Designing a nanobody against ribonuclease VapC

The target, ribonuclease VapC: MKYMLDTNILIYLLKHRPPSVAQRINALPIEDQLCMSFITYAELLKGAERSTRKNAVQQQLNQLTQQVPVLYPIDARICQHYAEQFTRLKLAGTPIGANDLWIACHALAENATLVTHNIREFERVQELSVITWVE

The starting nanobody, numbered sequentially along its chain: EVQLVESGGGLVQTGGSLRLSCTASGSISSLWLVGWYRQVPGTQYELVAGIDFLGITKYEDSVKGRFTISRDNAKNTLYLQMNSLKPEDTGMYYCAGKNYAEPGQSWGQGTQVTVSS

Here is the predicted structure of the unmutated complex.
């Protein structure tokens, strides 16, 4: 299984609250893979820019990305998913946040399961596998 | 690719102690869950003691209070202090770590621990 971790899940992991995120990762089969979208990495870097402890947060992020790699798009599939999902959600009157839609479309392009605590928002994205590790 | 080499196994009497060492060729802190495993006959390997990304330790119930895992990142070395050893602790002990970035598990070749009556 390939899991894409969203911004809030990674923040929960780094803050050790709740402990269920780390526990689930520790229990994953050895063949499973973790990653994050480049959009998620941008959001984490934005949080670091606002921190009074910027250098310490950046070191923590550098360690995190060694174990949860940042994925960058390699072709147009993320754009194709974005166009389809944006149009469908707009016509349905149920839009989602811009960054969240890009993250969802990146997960679709990667054939990844999105790990998030915001299930209700992401379950509106068609064909996206969504789970939470927060209990 | 991180290579792991175990040492410190041997023959010891019941109630004795051993300290296992595992030295990594690369950064041992790059492994998500690094720890000591032993093979249970007829089954898969079971985690005896481990340290996760956050530095939190985990122990198999049968070794709690007797075994202590520790990690020295500067020396790229993982340790297992084994106290109050019992004959049922006899087995092949492996150092291993999980990698979820490039899926797989790095394994050492193992070190034998034999606890005599």
């Amino acid at each position: 299984m390939k899991y894409m971790l969203d911004t809030n899940i990674l923040i929960y992991l780094l803050k050790h609250r709740p402990p269920s995120v780390a526990q689930r990762i520790n229990a994953l089969p050895i063949e499973d893979q973790l990653c994050m979208s480049f959009i998620t990495y941008a959001e984490l870097l934005k949080g670091a820019e606002r921190s009074t402890r910027k250098n310490a947060v950046q070191q923590q992020l550098n360690q995190l990305t060694q174990q949860v790699p940042v994925l960058y798009p390699i072709d147009a599939r993320i754009c194709q998913h974005y166009a389809e999902q944006f149009t469908r959600l707009k016509l349905a009157g149920t839009p989602i946040g811009a960054n969240d839609l890009w993250i969802a479309c990146h997960a679709l392009a990667e054939n990844a399961t999105l790990v998030t605590h915001n299930i209700r928002e992401f379950e509106r994205v068609q064909e996206l596998s969504v789970i939470t590790w927060v209990e | 690719e991180v290579q792991l080499v175990e040492s410190g196994g041997g023959l010891v009497q019941t109630g004795g102690s051993l300290r296992l060492s595992c030295t990594a060729s690369g950064s041992i802190s790059s492994l998500w869950l690094v720890g000591w495993y032993r093979q249970v006959p007829g089954t898969q390997y079971e985690l005896v003691a481990g340290i996760d990304f956050l530095g939190i330790t985990k122990y198999e119930d049968s070794v709690k209070g007797r075994f202590t895992i520790s990690r020295d990142n500067a020396k790229n070395t993982l340790y297992l202090q084994m106290n109050s050893l019992k004959p049922e602790d006899t087995g092949m002990y492996y150092c291993a770590g999980k990698n979820y970035a490039e899926p797989g598990q790095s394994w050492g070749q193992g070190t034998q621990v034999t606890v005599s009556s």

All structures and outcomes here are a model's predictions, plausible but untested by experiment.

1. The mutation W32G, in the nanobody's CDR1 loop, is expected to enhance affinity. In the starting design, Trp32 rests against the target's Leu13, Ile25 and Gln67 and hydrogen-bonds to Asn26. Gly32 gives all this up and bonds to Gln67 through its backbone. The surroundings adjust: binder Tyr100 gains hydrogen bonds to Asn26 and Gln67 while losing one to target Leu28, a backbone bond to Gln67 passes from binder Ser29 to Ser30, and binder Leu54 leaves target His16. The bulky indole may have kept neighboring residues from settling well. This variant becomes the template, the best design so far and the one on which further mutations are made.

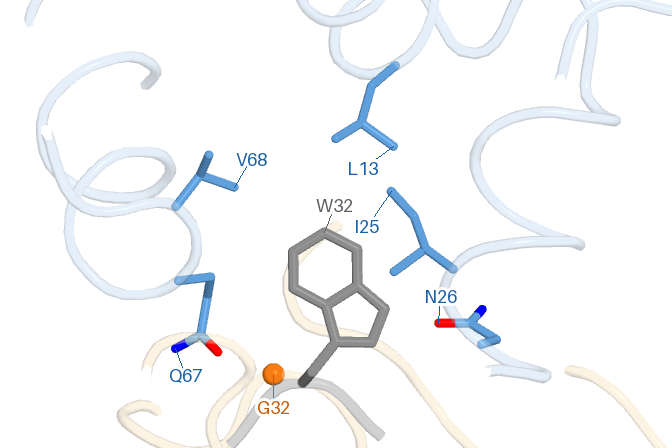
W32G, with the old side chain in gray, the new residue in orange, and target residues Leu13, Ile25, Asn26 and Gln67 in blue. Only one of the repeated predictions is pictured each time, with dashes for its possible hydrogen bonds; the text follows the consensus of the predictions, so the two can differ.

2. With Y100T, in CDR3, predicted affinity falls sharply. Tyr100 lies against the target's Ile25, Leu34 and Gln67, hydrogen-bonds to Asn26 and the Ile25 backbone, and ties its own backbone to Leu34 and Gln67. With threonine there, no reliable binding arrangement is found. A short, branched side chain probably cannot cover the largely nonpolar surface that the ring occupies.

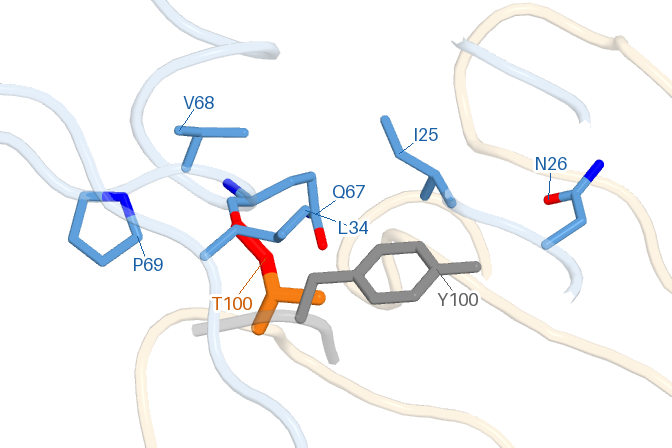
Y100T, shown with target residues Ile25, Asn26, Leu34 and Gln67.

3. Y100F, at the same position, gives a better predicted binder. Removing the hydroxyl costs the hydrogen bonds to target Asn26 and the Ile25 backbone, but the ring still sits against Ile25, Leu34 and Gln67, and the main-chain bonds survive. A polar group must shed water to enter an interface, and the hydroxyl's bonds may not have repaid that cost. Phe100 joins Gly32 in the template.

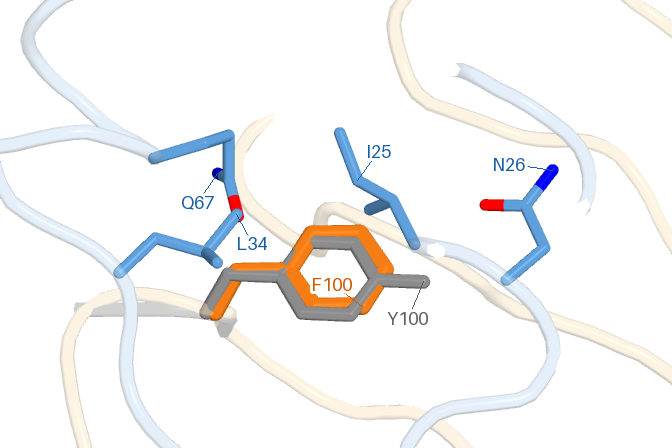
Y100F beside the target's Ile25, Asn26, Leu34 and Gln67.

4. Computed binding goes down steeply with F53D, in CDR2. Phe53 leans on Gln63, Leu64 and Gln67 along a target helix, and its backbone hydrogen-bonds to Gln63. The aspartate variant cannot be placed on the target with confidence. The likely reason is that a small, charged group both removes the broad contact of the ring and makes a poor neighbor for leucine. The template keeps Phe53.

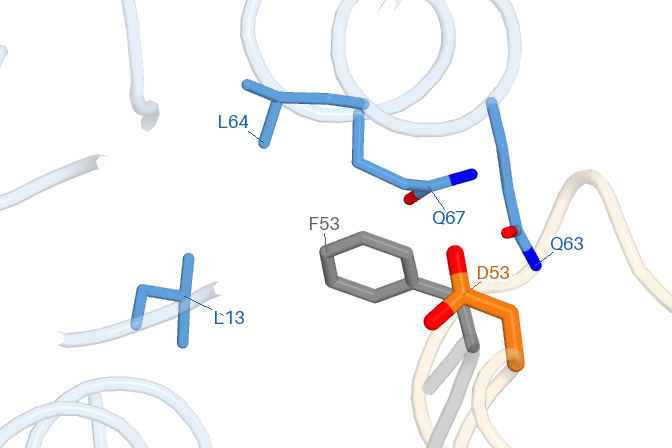
F53D laid onto the template's pose, with target residues Leu13, Gln63, Leu64 and Gln67.

5. A101Q, in CDR3, is expected to hurt badly. Ala101 touches target Pro69 and pairs its backbone with that of Gln67, whereas the glutamine variant yields no convincing complex. Backbone pairing brings two chains close together, so there may be room here for a methyl group and little more.

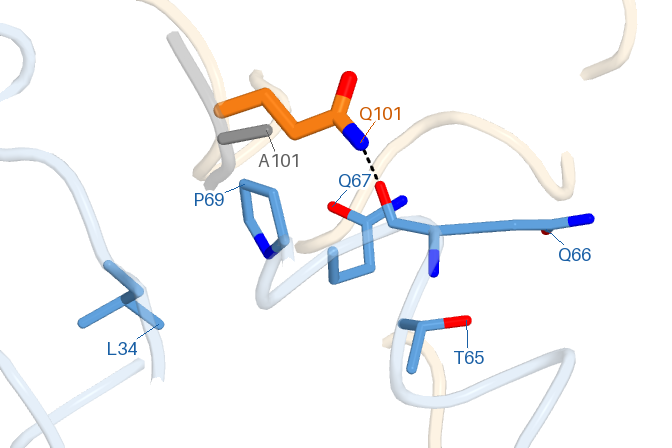
A101Q and the nearby target residues Leu34, Gln66, Gln67 and Pro69.

6. Together, the CDR1 mutations G32W and L33R make a poorer predicted binder. The restored Trp32 again meets the target's Leu13, Ile25, Asn26 and Gln67. Arg33 exchanges leucine's packing against Asn26 for hydrogen bonds to the backbone of Asn26 and Leu28. Elsewhere, binder Ser29 gains a bond to Gln67, while Phe100 loses its own and reaches Leu28. In CDR2, Leu54 and Ile56 part from target Leu13 and His16, respectively. The result agrees with the earlier preference for glycine at position 32, although the share due to Arg33 is unknown. Richer contacts at the mutated sites need not improve the whole interface, and neither mutation is kept.

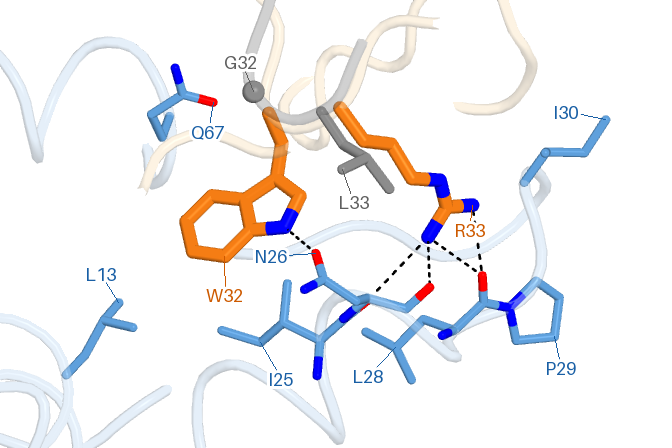
G32W and L33R among target residues Leu13, Ile25, Asn26, Leu28 and Gln67.

7. F100W is expected to reduce affinity. Tryptophan retains the packing of Phe100 against target Ile25, Leu34 and Gln67, preserves its backbone bonds, and also reaches Leu28. These contacts do not explain the loss. Perhaps the larger ring fits only with some strain.

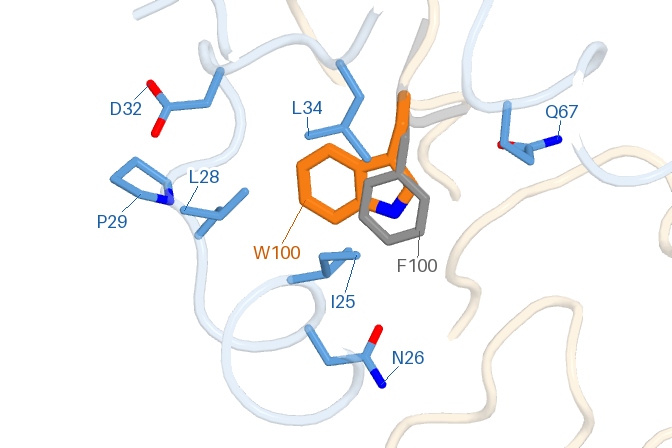
F100W, with the target's Ile25, Leu28, Leu34 and Gln67 around it.

8. Predicted affinity falls a long way with A101L. Alanine's close fit against target Pro69 and the Gln67 backbone gives way to a complex too uncertain to interpret. Since nonpolar leucine fares as badly as polar glutamine, size seems a likelier problem than polarity at this position.

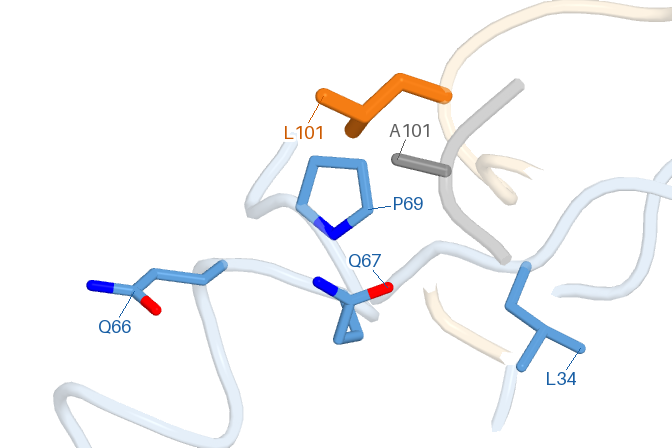
A101L next to target residues Leu34, Gln66, Gln67 and Pro69.

9. F53L is expected to hurt. Leucine still touches target Gln67, but it loses the ring's packing against Gln63 and Leu64 as well as the backbone bond to Gln63. The penalty is milder than with aspartate, which suggests that hydrophobic character supplies part of what this site needs and the reach of the ring supplies the rest. Phe53 stays.

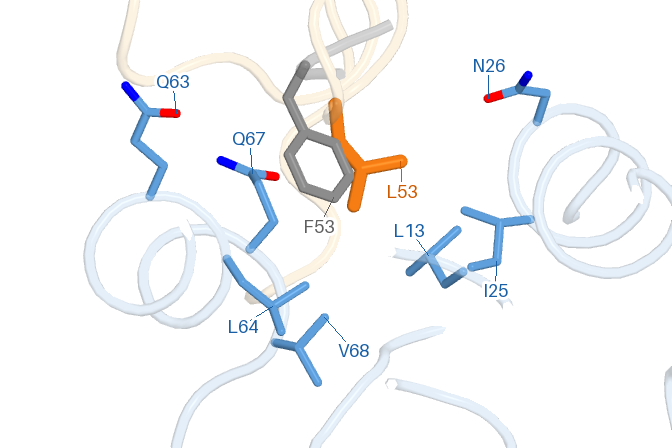
F53L, shown with Gln63, Leu64 and Gln67 of the target.

10. When G32Y in CDR1 is combined with E102K in CDR3, computed binding goes down sharply. In the template, Gly32 bonds through its backbone to target Gln67, and Glu102 only grazes target Ile30, Asp32 and Gln33. The variant has no dependable bound structure. A large ring at position 32 is a reasonable suspect, given the results with tryptophan, but the charge reversal at 102 could also contribute.

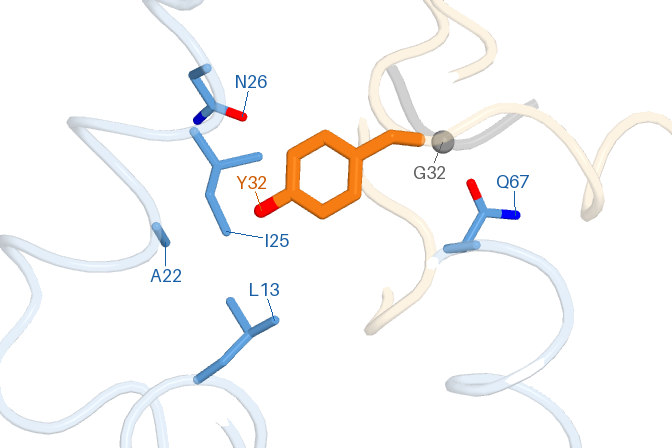
The G32Y mutation of this pair, with target residues Leu13, Ile25, Asn26 and Gln67.

11. The pair F53A and G104N produces a far poorer predicted binder. Alanine removes the CDR2 ring that covers target Gln63, Leu64 and Gln67. Asparagine adds a side chain in CDR3, where Gly104 pairs its backbone with that of target Ile30. No trustworthy complex emerges, and lost packing, a disturbed loop or both could be responsible.

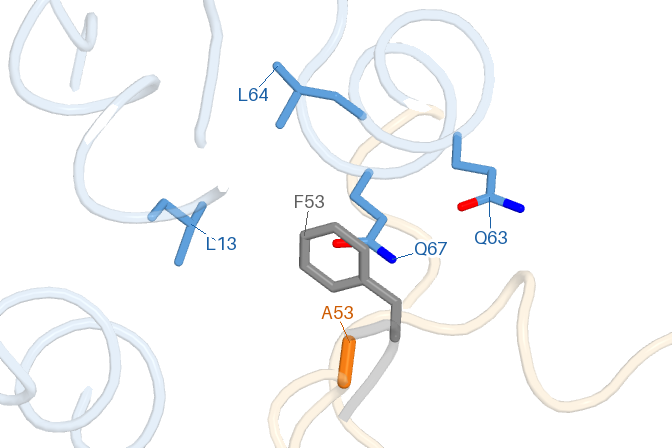
The F53A mutation of this pair, near target residues Leu13, Gln63, Leu64 and Gln67.

12. F100R with G104V, both in CDR3, is expected to reduce affinity greatly. Arginine brings a charge to the position that faces target Ile25 and Leu34, while valine restricts the backbone where Gly104 bonds to target Ile30. The model cannot settle on a way for this variant to bind. Either change is a plausible cause, and their effects cannot be separated.

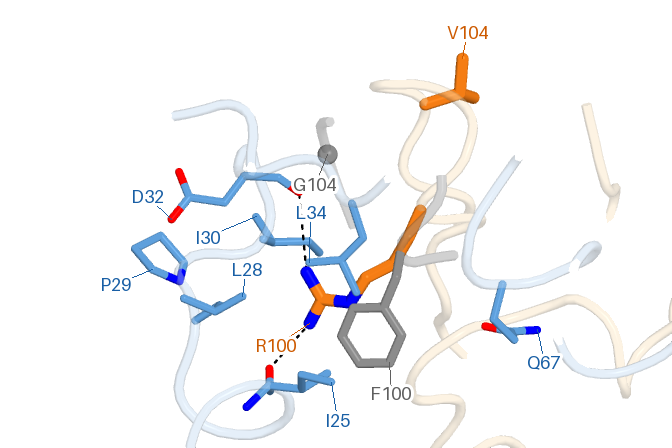
F100R and G104V with the target's Ile25, Leu28, Ile30, Leu34 and Gln67.

13. With F100I alone, predicted affinity falls steeply. Phe100 fits against target Ile25, Leu34 and Gln67, but the isoleucine variant finds no secure placement. Being hydrophobic is evidently not enough. Like threonine, isoleucine branches close to the backbone and lacks a flat face, so the site appears to select for the shape of an aromatic ring.

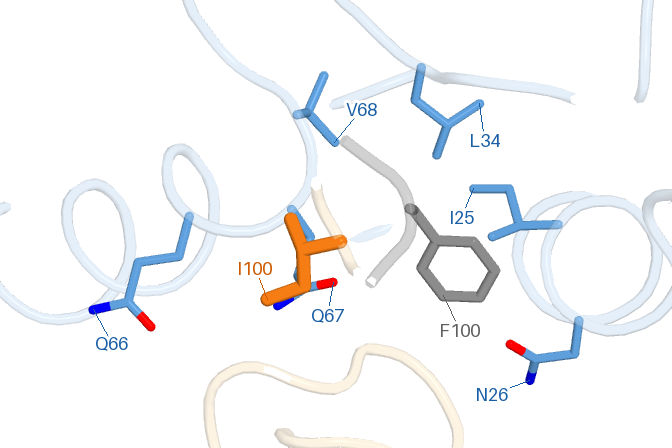
F100I superimposed on the template's pose, with target residues Ile25, Asn26, Leu34 and Gln67.

14. With I56L in CDR2 and K98R in CDR3, computed binding goes up sharply. Leu56 rests on target His16, as isoleucine did. Lys98 only brushed the target's Pro29, Ile30 and Gln67, whereas Arg98 lies against Ile30 and hydrogen-bonds to the backbone of Leu28, Pro29 and Asp32. Binder Asn99 also gains a bond to the backbone of target Gln66. Arginine's flat guanidinium group can donate hydrogen bonds in several directions, which suits a loop with exposed carbonyls. The contacts thus point to Arg98 as the likelier contributor, although this variant does not isolate it. Both mutations enter the template.

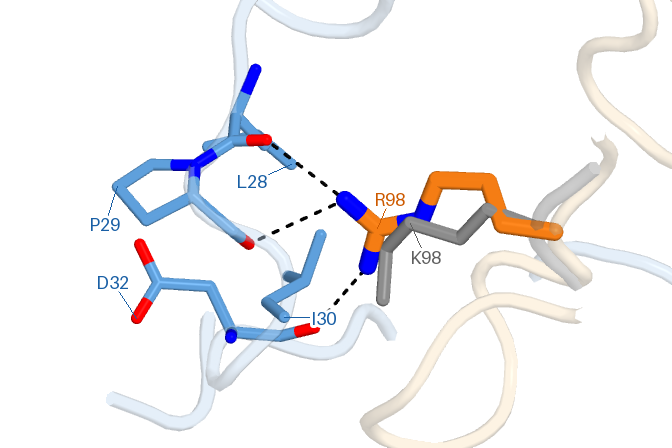
The K98R mutation of this pair, beside target residues Leu28, Pro29, Ile30 and Asp32.

15. L56H leaves predicted affinity about the same. Histidine keeps the contact with target His16 and adds one with Ala22, and binder Leu54 now reaches target Leu14. The extra contacts bring no clear benefit, suggesting that position 56 tolerates some variety in side-chain chemistry. The template retains Leu56.

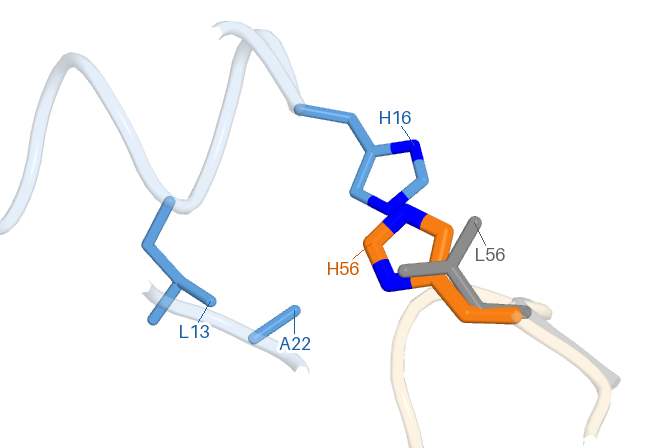
L56H with Leu13, His16 and Ala22 of the target.

16. Combining G32Y with A101W is expected to hurt severely. Gly32 and Ala101 both bring their backbones up to target Gln67, and in this template Ala101 also bonds to Gln33 and touches Pro69. With large rings at both positions, no credible complex is predicted. Crowding would fit the earlier results at each site, though the blame cannot be divided between them.

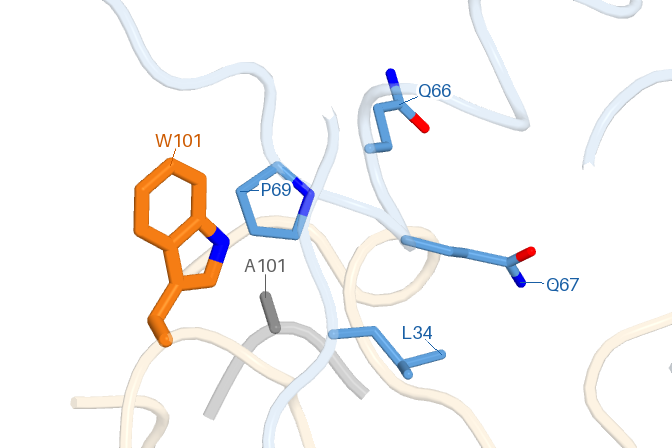
The A101W mutation of this pair, with target residues Leu34, Gln66, Gln67 and Pro69.

17. The CDR2 variant L54F is a poorer predicted binder. Phenylalanine touches target Leu13 and His16, just as leucine does, but its neighbors lose contacts: binder Phe53 comes away from target Leu64, and binder Leu56 from His16. The larger side chain probably displaces the rest of the loop, so a mutation has to be judged by its surroundings too. Leu54 is kept.

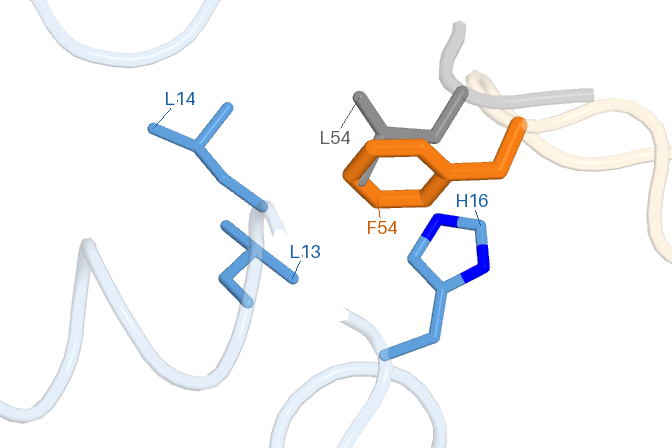
L54F alongside target residues Leu13, Leu14 and His16.

18. R98Q is expected to reduce affinity. Glutamine makes only glancing contact with target Ile30 and Gln67, and arginine's hydrogen bonds to the backbone of Leu28, Pro29 and Asp32 disappear. Glutamine can donate hydrogen bonds but is shorter and uncharged, while lysine had the charge and still hardly engaged this loop. Arginine's combination of reach and donor geometry therefore seems to be what counts, and Arg98 remains.

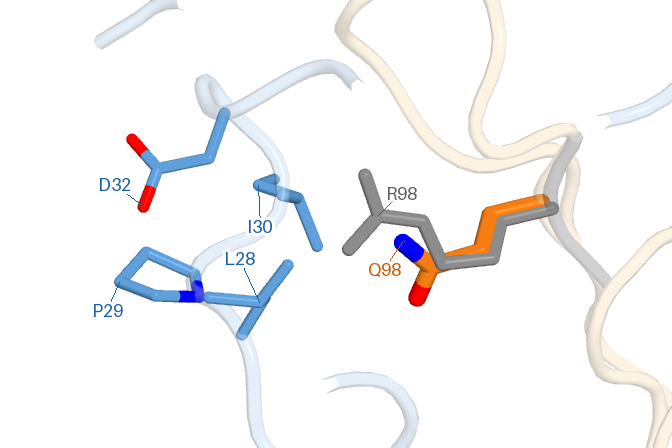
R98Q facing the target's Leu28, Pro29, Ile30 and Asp32.

The best design overall is variant 14, which carries W32G, I56L, K98R and Y100F and is a far better predicted binder than the starting nanobody.

Its sequence: EVQLVESGGGLVQTGGSLRLSCTASGSISSLGLVGWYRQVPGTQYELVAGIDFLGLTKYEDSVKGRFTISRDNAKNTLYLQMNSLKPEDTGMYYCAGRNFAEPGQSWGQGTQVTVSS

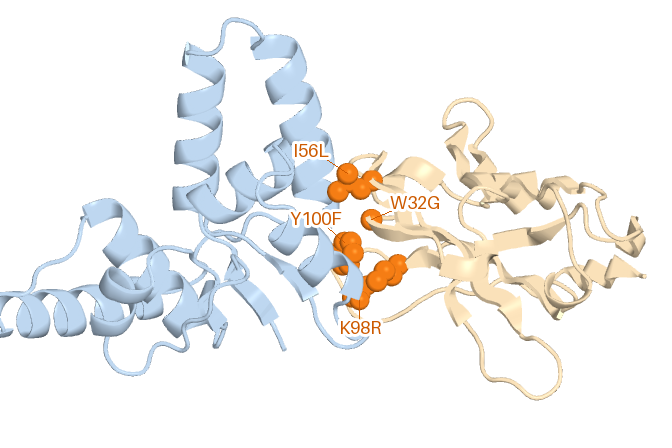
The whole final complex, with VapC in pale blue, the nanobody in pale orange, and the side chains that differ from the start as orange spheres.

Against VapC, the predictions favor a binder with two aromatic anchors and a well-placed arginine. Binder position 100 does best with phenylalanine, set against target Ile25, Leu34 and Gln67. Tyrosine and tryptophan are less favored there, and threonine and isoleucine far less. Binder position 53 also prefers phenylalanine, lying on the target helix at Leu64 and Gln67, over leucine and especially aspartate. At binder position 98, arginine supplies hydrogen bonds to the backbone of the target loop from Leu28 to Asp32.

Around these anchors, the predictions favor small residues where the binder's backbone meets the target: glycine at 32 and alanine at 101, both bonding to target Gln67. Binder Gly104 makes a similar approach to target Ile30, but it is changed only alongside other mutations, so its importance is less certain. Near target His16, leucine suits binder position 54 better than phenylalanine, while position 56 accepts leucine or histidine. The changes to avoid are added bulk at 32, 54 or 101, the loss of either anchoring ring, and shortening Arg98 to glutamine. Extra contacts alone are a poor guide, since the favored side chain appears to be the one that fits its own site while letting its neighbors stay on the target.